# A minibinder at the surface of the Laroyevirus tail terminator

The starting design is a 74-residue minibinder that rests its first two helices, and the loop after each, against the tail terminator of Laroyevirus. Nothing here was measured: structures and binding effects alike are computational predictions.

Target sequence: MTIPETAEITGLQIVQAAIVAAGLGEPGETLFMGREPDSVEQPADLSILVTEQDGDPHFTMGTAVAMEHQNVQVKVRGLVDEYHPAKARAIRIRYTIAALKEHVVHGVRVTDTSPVGNVLHLGPDERGREEFTVNFNIQWEPPYVY

Starting binder: DEVKELKKVLKHLIEDPTLSKNELYKMLRDFVNDDNPFFNFKDPEIKKGLLDFFEENGLEDDSDDYKKLIKAIQ

Here is the predicted structure of the unmutated complex.
């Protein structure tokens, strides 16, 4: 079976898997993909949002294979007035994702996870929840090779 | 005060049960060598603050990862 199913492996899924493997977030509870969680309820813990970021396409031209890549943003939103726990989690995420280079995630070889800049503090939202972002260029080998 | 901020962030990092002591050393070494560090580890006050934090919290060690971090800070 050399043709993969139509399931898509993306930079978002790579980042999600890394955050989960490091114990930094729980999908559906504290870790969300694509859309910010509604703030109607009082959360028990800080939350993590992973989104695709627009940006210049990156092409890696090798001798054999064009790599897939995606710009990914991770936003950490702290509990009200909990600046330092949110900052520490964002720093931990930056390290965790940057360390994925040359590892296999979900059967996909991750070739680059370069952070774009540092952890950026966006300031508190209207409810006093501090927000921090980390941006990455995620590059991986396509799951299908011939 | 950057040193106070550094120590507050470090406190939360060491209290994280998913982060081993050796991983902490490796992460901090990467931060010291980073082109865009979260704290300015070129600043002697920040370097001293990190070393003081290790002493104050019993984080000094003989491991290779600790020694590499200390060398990077110096």
């Amino acid at each position: 079976m050399t043709i993969p199913e139509t399931a898509e492996i993306t930079g978002l899924q790579i980042v999600q898997a890394a955050i989960v493997a490091a114990g930094l977030g729980e999908p559906g509870e504290t870790l969300f993909m694509g859309r910010e969680p509604d703030s109607v309820e009082q959360p028990a813990d800080l939350s993590i949002l992973v989104t695709e970021q627009d940006g210049d396409p990156h092409f890696t031209m090798g001798t054999a294979v064009a790599m897939e890549h995606q710009n990914v943003q991770v936003k950490v939103r702290g509990l009200v007035d909990e600046y330092h726990p949110a900052k520490a989690r964002a720093i931990r995420i930056r390290y965790t994702i940057a360390a994925l280079k040359e590892h296999v995630v979900h059967g996909v070889r991750v070739t680059d996870t370069s952070p774009v800049g540092n952890v950026l503090h966006l300031g508190p939202d209207e409810r006093g929840r501090e927000e921090f972002t980390v941006n990455f260029n995620i590059q991986w080998e396509p799951p299908y090779v011939y | 005060d950057e040193v106070k901020e550094l120590k507050k962030v470090l406190k939360h990092l060491i209290e994280d049960p998913t982060l081993s002591k050796n991983e902490l050393y490796k992460m901090l070494r990467d931060f010291v060598n980073d082109d865009n560090p979260f704290f300015n580890f070129k600043d002697p006050e920040i370097k001293k603050g990190l070393l003081d934090f290790f002493e104050e919290n019993g984080l000094e060690d003989d491991s290779d990862d600790y020694k590499k971090l200390i060398k990077a800070i110096q």

The site is mostly a target helix running from about Tyr83 to Tyr95, flanked by loops. Binder helix 1 covers the His84 end, the following loop meets target Arg92, and helix 2 lies against target Ile91 and Tyr95. The next binder loop reaches target Arg94, Asn118 and Val119. Every mutation is in the binder, and each variant is compared with the baseline, the best design so far.

## Helix 1 and the loops

Problem: Lys8, in helix 1, rests against target His84. What does trimming it with K8A do?

Solution: The mutation is predicted to be harmless but brings no gain, so the baseline stays. Alanine still touches His84, suggesting that the long, charged side chain adds little.

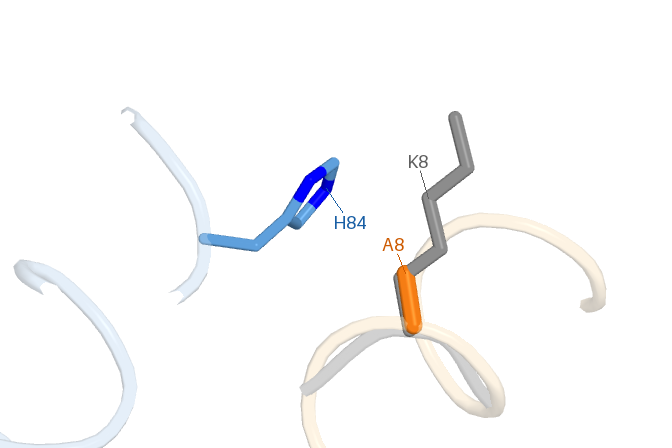
K8A beside target His84, with the old side chain gray, the new one orange and the target blue. Dashes in these pictures mark polar contacts in a single prediction; some don't hold up in repeat predictions, and the text doesn't count them.

Problem: Loop residue Phe38 lies against target Ile91, Asn118 and Val119. How does F38D, an acid for an aromatic ring, fare?

Solution: Predicted affinity rises, and F38D enters the baseline. Asp38 forms a salt bridge with target Lys87, while binder Asp35 replaces Pro37 in making a backbone hydrogen bond to target Asn118. Charge pairing on this basic surface probably outweighs the lost ring packing.

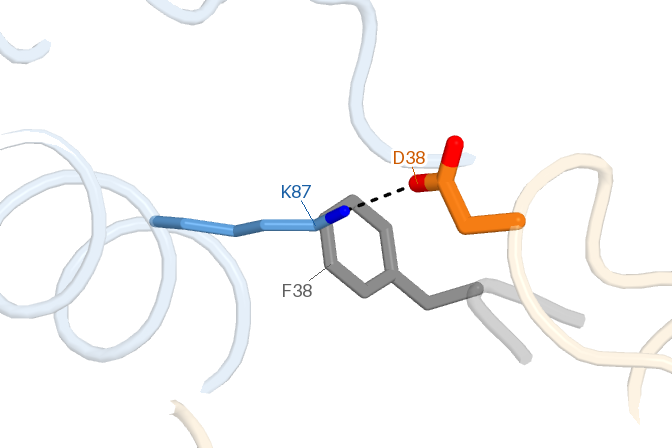
F38D with target Lys87, the old binder superimposed on the new pose.

Problem: Pro17, in the loop after helix 1, has no lasting contact with the target. Does P17T matter?

Solution: The ranking hardly moves, and proline stays. Threonine finds no steady partner either, which may explain the indifference, although binder Glu5 gains a salt bridge to target Lys87.

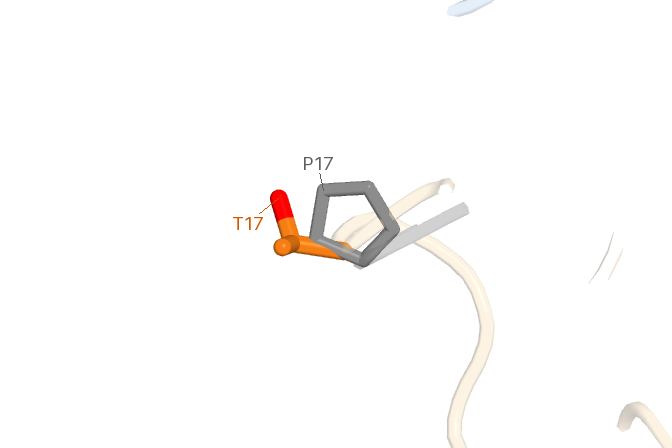
P17T, with no target residue near enough to draw.

## Helix 2 and helix 1

Problem: In the baseline, Lys26 of helix 2 leans on target Tyr95. What follows from K26M?

Solution: The variant ranks lower and is dropped. Met26 makes no consistent target contact, and binder Phe31 and Asp35 lose their contacts with target Ile91 and Asn118, respectively. Lysine may suit the aromatic ring better because it offers a positive charge as well as a hydrocarbon stem.

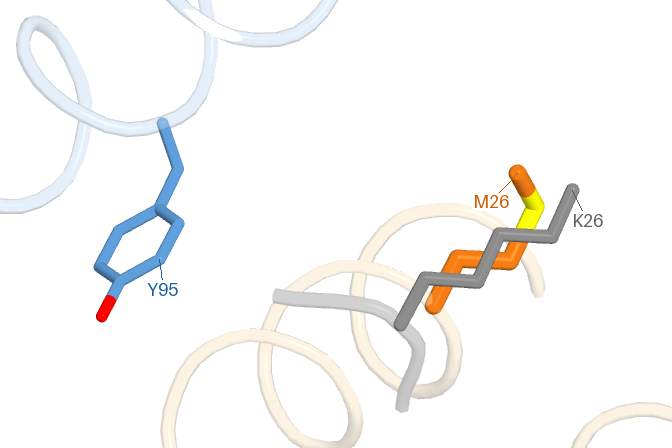
K26M beside target Tyr95.

Problem: Glu23, in helix 2, only grazes target Tyr95. What is the effect of E23P?

Solution: It is predicted to be very harmful and is discarded. The binder can no longer be placed reliably. Proline lacks an amide hydrogen and restricts the backbone, so a disturbed helix is a likelier cause than the loss of so faint a contact.

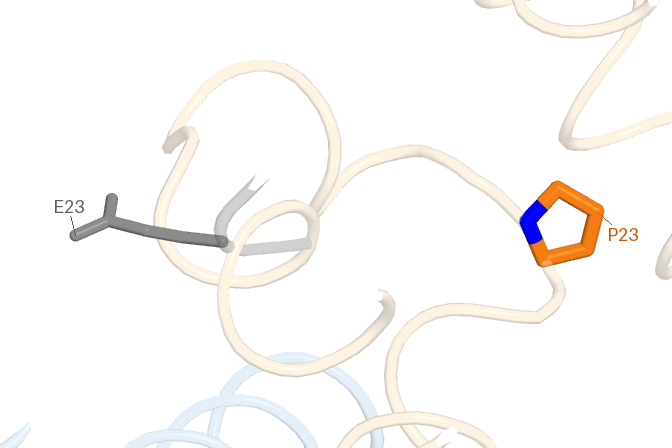
E23P superimposed on the earlier pose, with no target residue close enough to show.

Problem: Glu5 in helix 1 hydrogen-bonds to target His84, and Phe31 in helix 2 sits against target Ile91. What do E5N and F31V do together?

Solution: Predicted affinity is about level, and neither is kept. Asn5 preserves the hydrogen bond, Val31 scarcely reaches Ile91, and binder Thr18 gains contact with target Gly23. The mutations could each be neutral or could offset one another.

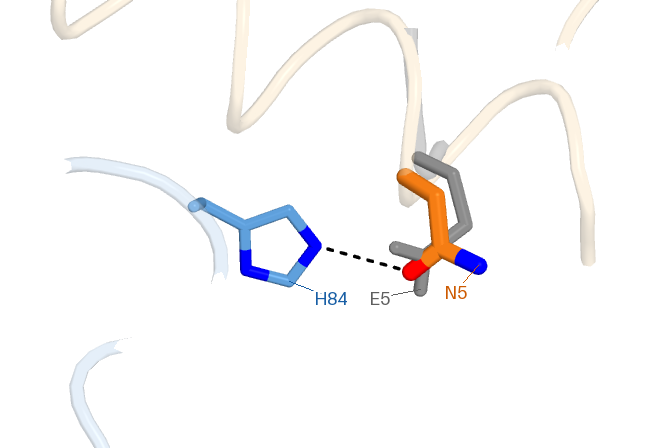
E5N beside target His84.

Problem: His12, in helix 1, touches target His84 and Pro85. How does H12Q compare?

Solution: It ranks higher and joins F38D in the baseline. Gln12 keeps those neighbours and also reaches target Ala88, perhaps because a flexible amide fits better than a ring. Changes elsewhere may contribute: binder Glu5 pairs with target Lys87 and binder Asp30 hydrogen-bonds to target Tyr95, although binder Asp34 loses its salt bridge to target Arg94.

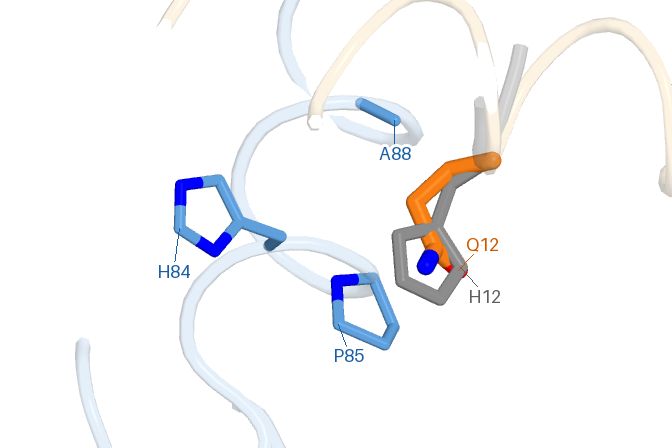
H12Q with target His84, Pro85 and Ala88.

## Around the target's arginines

Problem: Loop residue Pro37 now nestles against target Arg94 and Asn118. What happens with P37E?

Solution: Predicted affinity falls, so proline remains. Glu37 makes a salt bridge to Arg94 and a backbone hydrogen bond to Asn118, contacts that do not explain the decline. Proline's rigidity may help shape this loop.

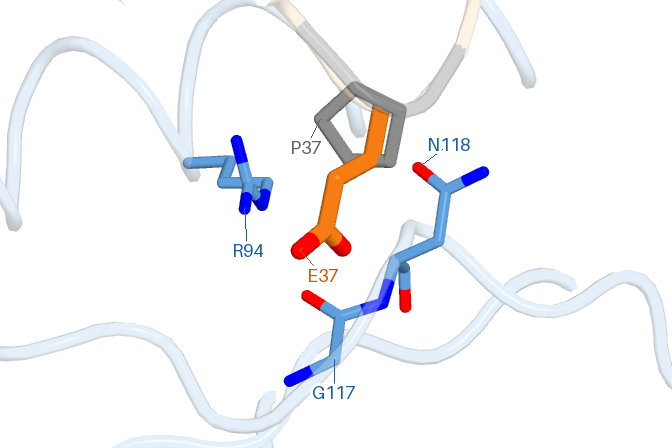
P37E with target Arg94, Gly117 and Asn118.

Problem: Leu19, in the loop between the helices, lies along target Arg92. What does swapping it for its isomer, L19I, do?

Solution: The variant ranks far lower and is set aside. Ile19 still touches Arg92, but the binder shifts, losing Asp30's hydrogen bond to target Tyr95 and Pro37's contact with target Arg94. Branching closer to the backbone may not fit this loop.

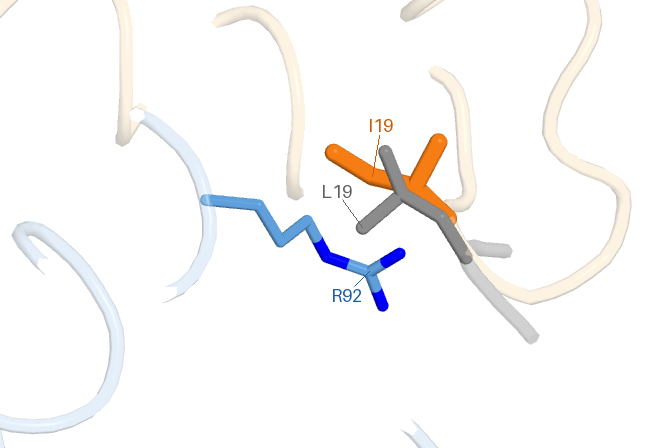
L19I beside target Arg92.

Problem: Loop residue Asp16 forms a salt bridge with target Arg92, while Asp30 in helix 2 touches and hydrogen-bonds to target Tyr95. How does D16E with D30S fare?

Solution: The pair is predicted to be helpful, and both enter the baseline. Glu16 bridges to target Arg89 as well as Arg92. Ser30 still touches Tyr95, which now hydrogen-bonds to binder Glu23, and target Arg94 engages binder Asp34 and the backbone of binder Asn36. Glutamate's longer reach is a plausible cause, but neither mutation is tested alone.

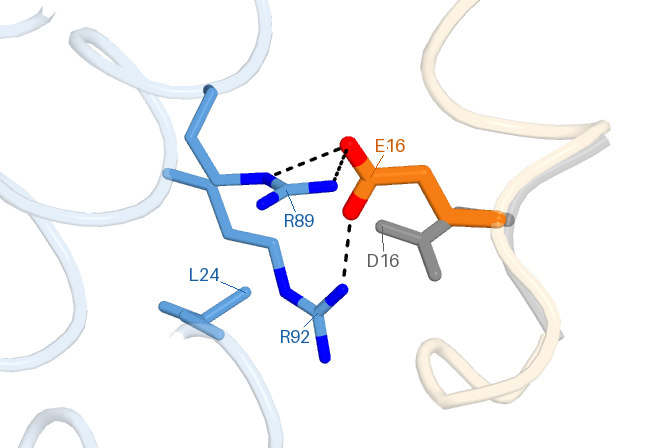
D16E with target Leu24, Arg89 and Arg92.

Problem: Loop residue Thr18 hydrogen-bonds to target Arg92 and the backbone of target Ala22, while binder Phe31 contacts target Ile91. What results from T18Q with F31W?

Solution: Predicted affinity falls steeply, and the baseline stands. In a shifted pose, Gln18 bonds to target Asp45 and Arg89, Trp31 lies on target Tyr95, and binder Glu5 leaves target His84. Either larger side chain might push the binder out of register.

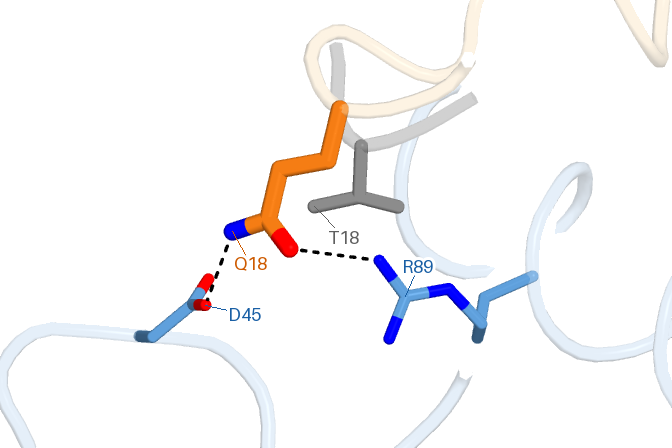
T18Q with target Asp45 and Arg89, the old binder superimposed on the new pose.

## Along the target helix and its flanking loops

Problem: Binder Glu5 now lies against target His84 and Lys87, with a hydrogen bond to the former and a salt bridge to the latter. What does E5H do?

Solution: This mutation is predicted to be strongly harmful and is not kept. His5 retains the hydrogen bond and touches target Tyr83, but the salt bridge disappears, as does binder Val9's contact with Lys87. Lost charge or ring bulk may be responsible; neutral asparagine is tolerated alongside F31V, but in a baseline lacking that bridge.

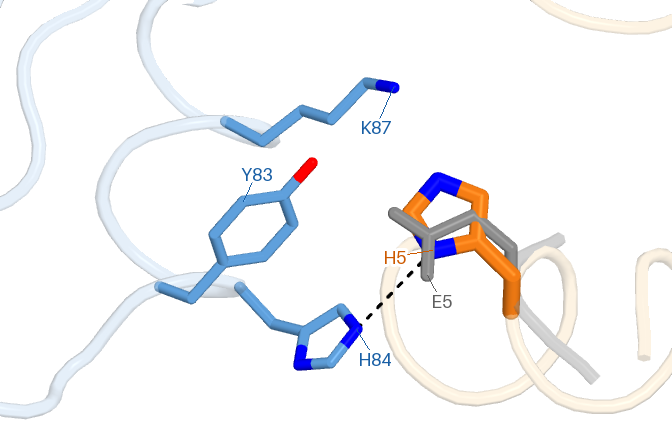
E5H with target Tyr83, His84 and Lys87.

Problem: Loop residue Asp34 pairs with target Arg94. How does D34N, similar in shape but uncharged, compare?

Solution: It ranks much lower, so aspartate stays. Asn34 has no stable target partner, and the binder moves, bringing its Val9 to target Tyr95 and its Glu5 away from target His84. The salt bridge appears to help hold this baseline in position.

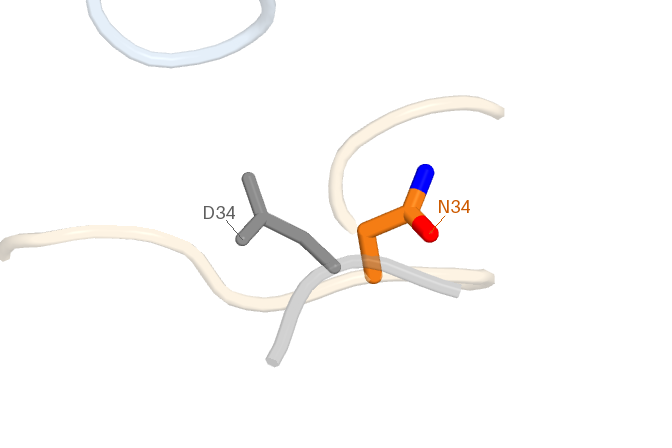
D34N, the old binder superimposed on the new pose, with no target residue near enough to draw.

Problem: Lys8 of helix 1 still rests on target His84. What comes of K8Q?

Solution: Predicted affinity is essentially unchanged, and so is the baseline. Glutamine keeps the contact, as alanine does, again suggesting that charge matters little here.

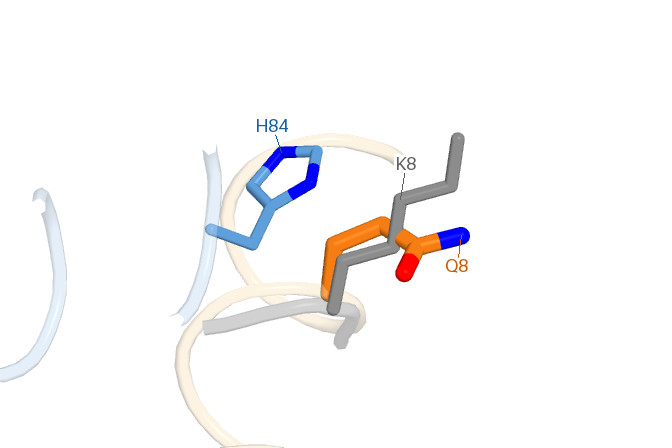
K8Q beside target His84.

Problem: Loop residue Asp38 now touches target Ile91 and Val119 and hydrogen-bonds to the Val119 backbone. What is the effect of D38I?

Solution: The ranking drops sharply, and aspartate is retained. No dependable pose emerges. Isoleucine's side chain can form neither a hydrogen bond nor a salt bridge; since phenylalanine also trails aspartate, polar pairing seems more valuable here than hydrophobic bulk.

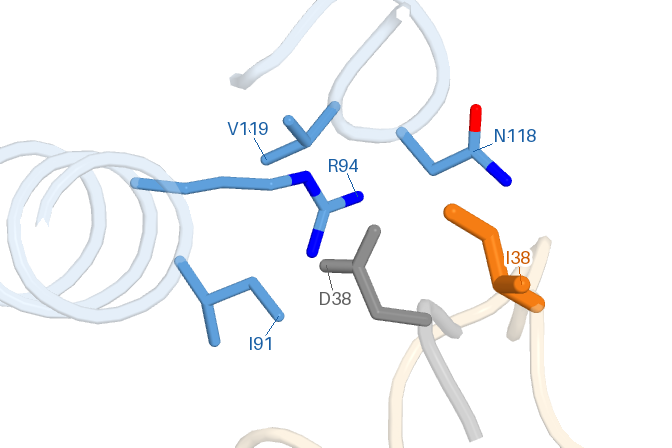
D38I superimposed on the earlier pose, with target Ile91, Arg94, Asn118 and Val119.

Problem: In the binder's loops, Leu19 contacts target Arg92, while Asn36 touches target Gly117 and bonds through its backbone to target Arg94. What do L19E and N36S do together?

Solution: They are predicted to be very harmful, and both are dropped. The pose is too uncertain to read contacts from. Given L19I, losing leucine is a reasonable suspect, but N36S cannot be cleared.

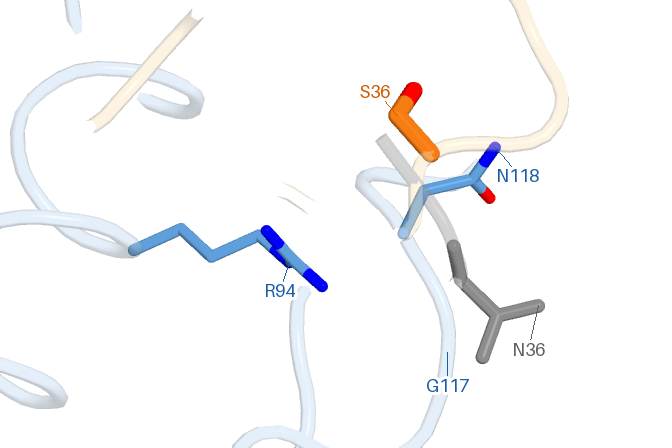
N36S superimposed on the earlier pose, with target Arg94, Gly117 and Asn118.

Problem: In helix 1, Val9 meets target Lys87 and Ala88, and Gln12 meets target His84, Pro85 and Ala88. How does V9L with Q12M fare?

Solution: Predicted affinity falls, and neither is adopted. Leu9 additionally reaches target Ile91, but Met12 misses Ala88 and binder Glu5 loses its packing and its salt bridge to Lys87. Although binder Asp38 picks up that lysine, the gains apparently do not repay the losses. The mutations' shares cannot be separated.

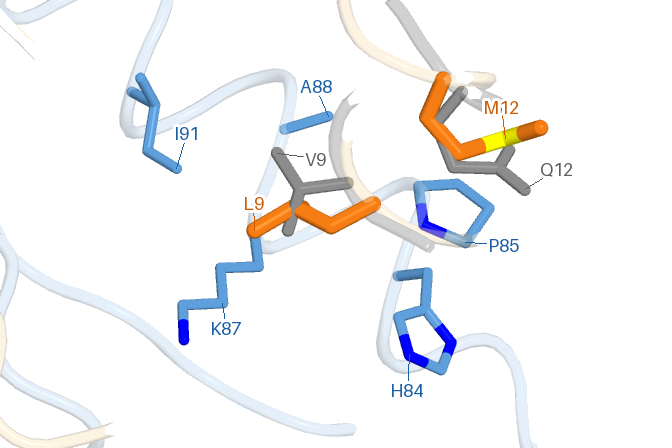
V9L and Q12M with target His84, Pro85, Lys87, Ala88 and Ile91.

## The whole interface

The best design carries H12Q, D16E, D30S and F38D. It ranks far higher than the start, and its interface is predicted with confidence.

Final binder: DEVKELKKVLKQLIEEPTLSKNELYKMLRSFVNDDNPDFNFKDPEIKKGLLDFFEENGLEDDSDDYKKLIKAIQ

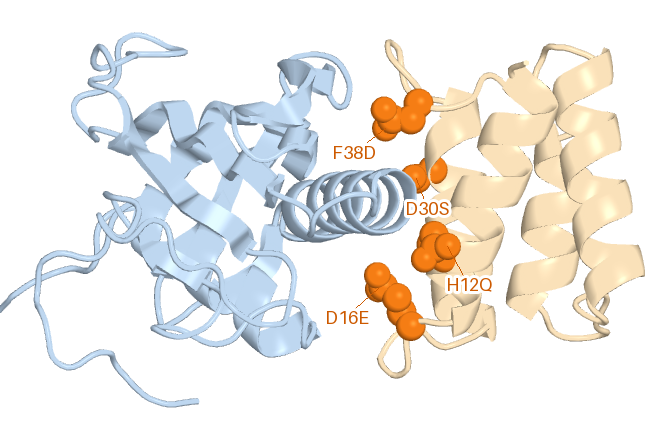
The final complex, target pale blue and binder pale orange, with side chains that differ from the start as orange spheres.

The predictions favor acidic binder residues facing the target's basic helix: Glu5 at Lys87, Glu16 at Arg89 and Arg92, and Asp34 at Arg94. They also favor binder Asp38 by the target Val119 backbone, a flexible amide at binder position 12, and leucine at 19. Binder Val9, Leu13, Met27 and Phe31 supply hydrophobic packing, with Thr18 hydrogen-bonding alongside. Glu16 and Ser30 are supported only as a pair, while binder positions 8 and 17 tolerate the replacements tried.

The predictions disfavor proline at binder position 23, replacing Lys26 with methionine or Pro37 with glutamate, neutralizing Asp34, histidine at 5, hydrophobic residues at 38, and enlarging 18 and 31 together. Even a conservative swap can move the modelled binder, so a new contact is best judged alongside what it displaces.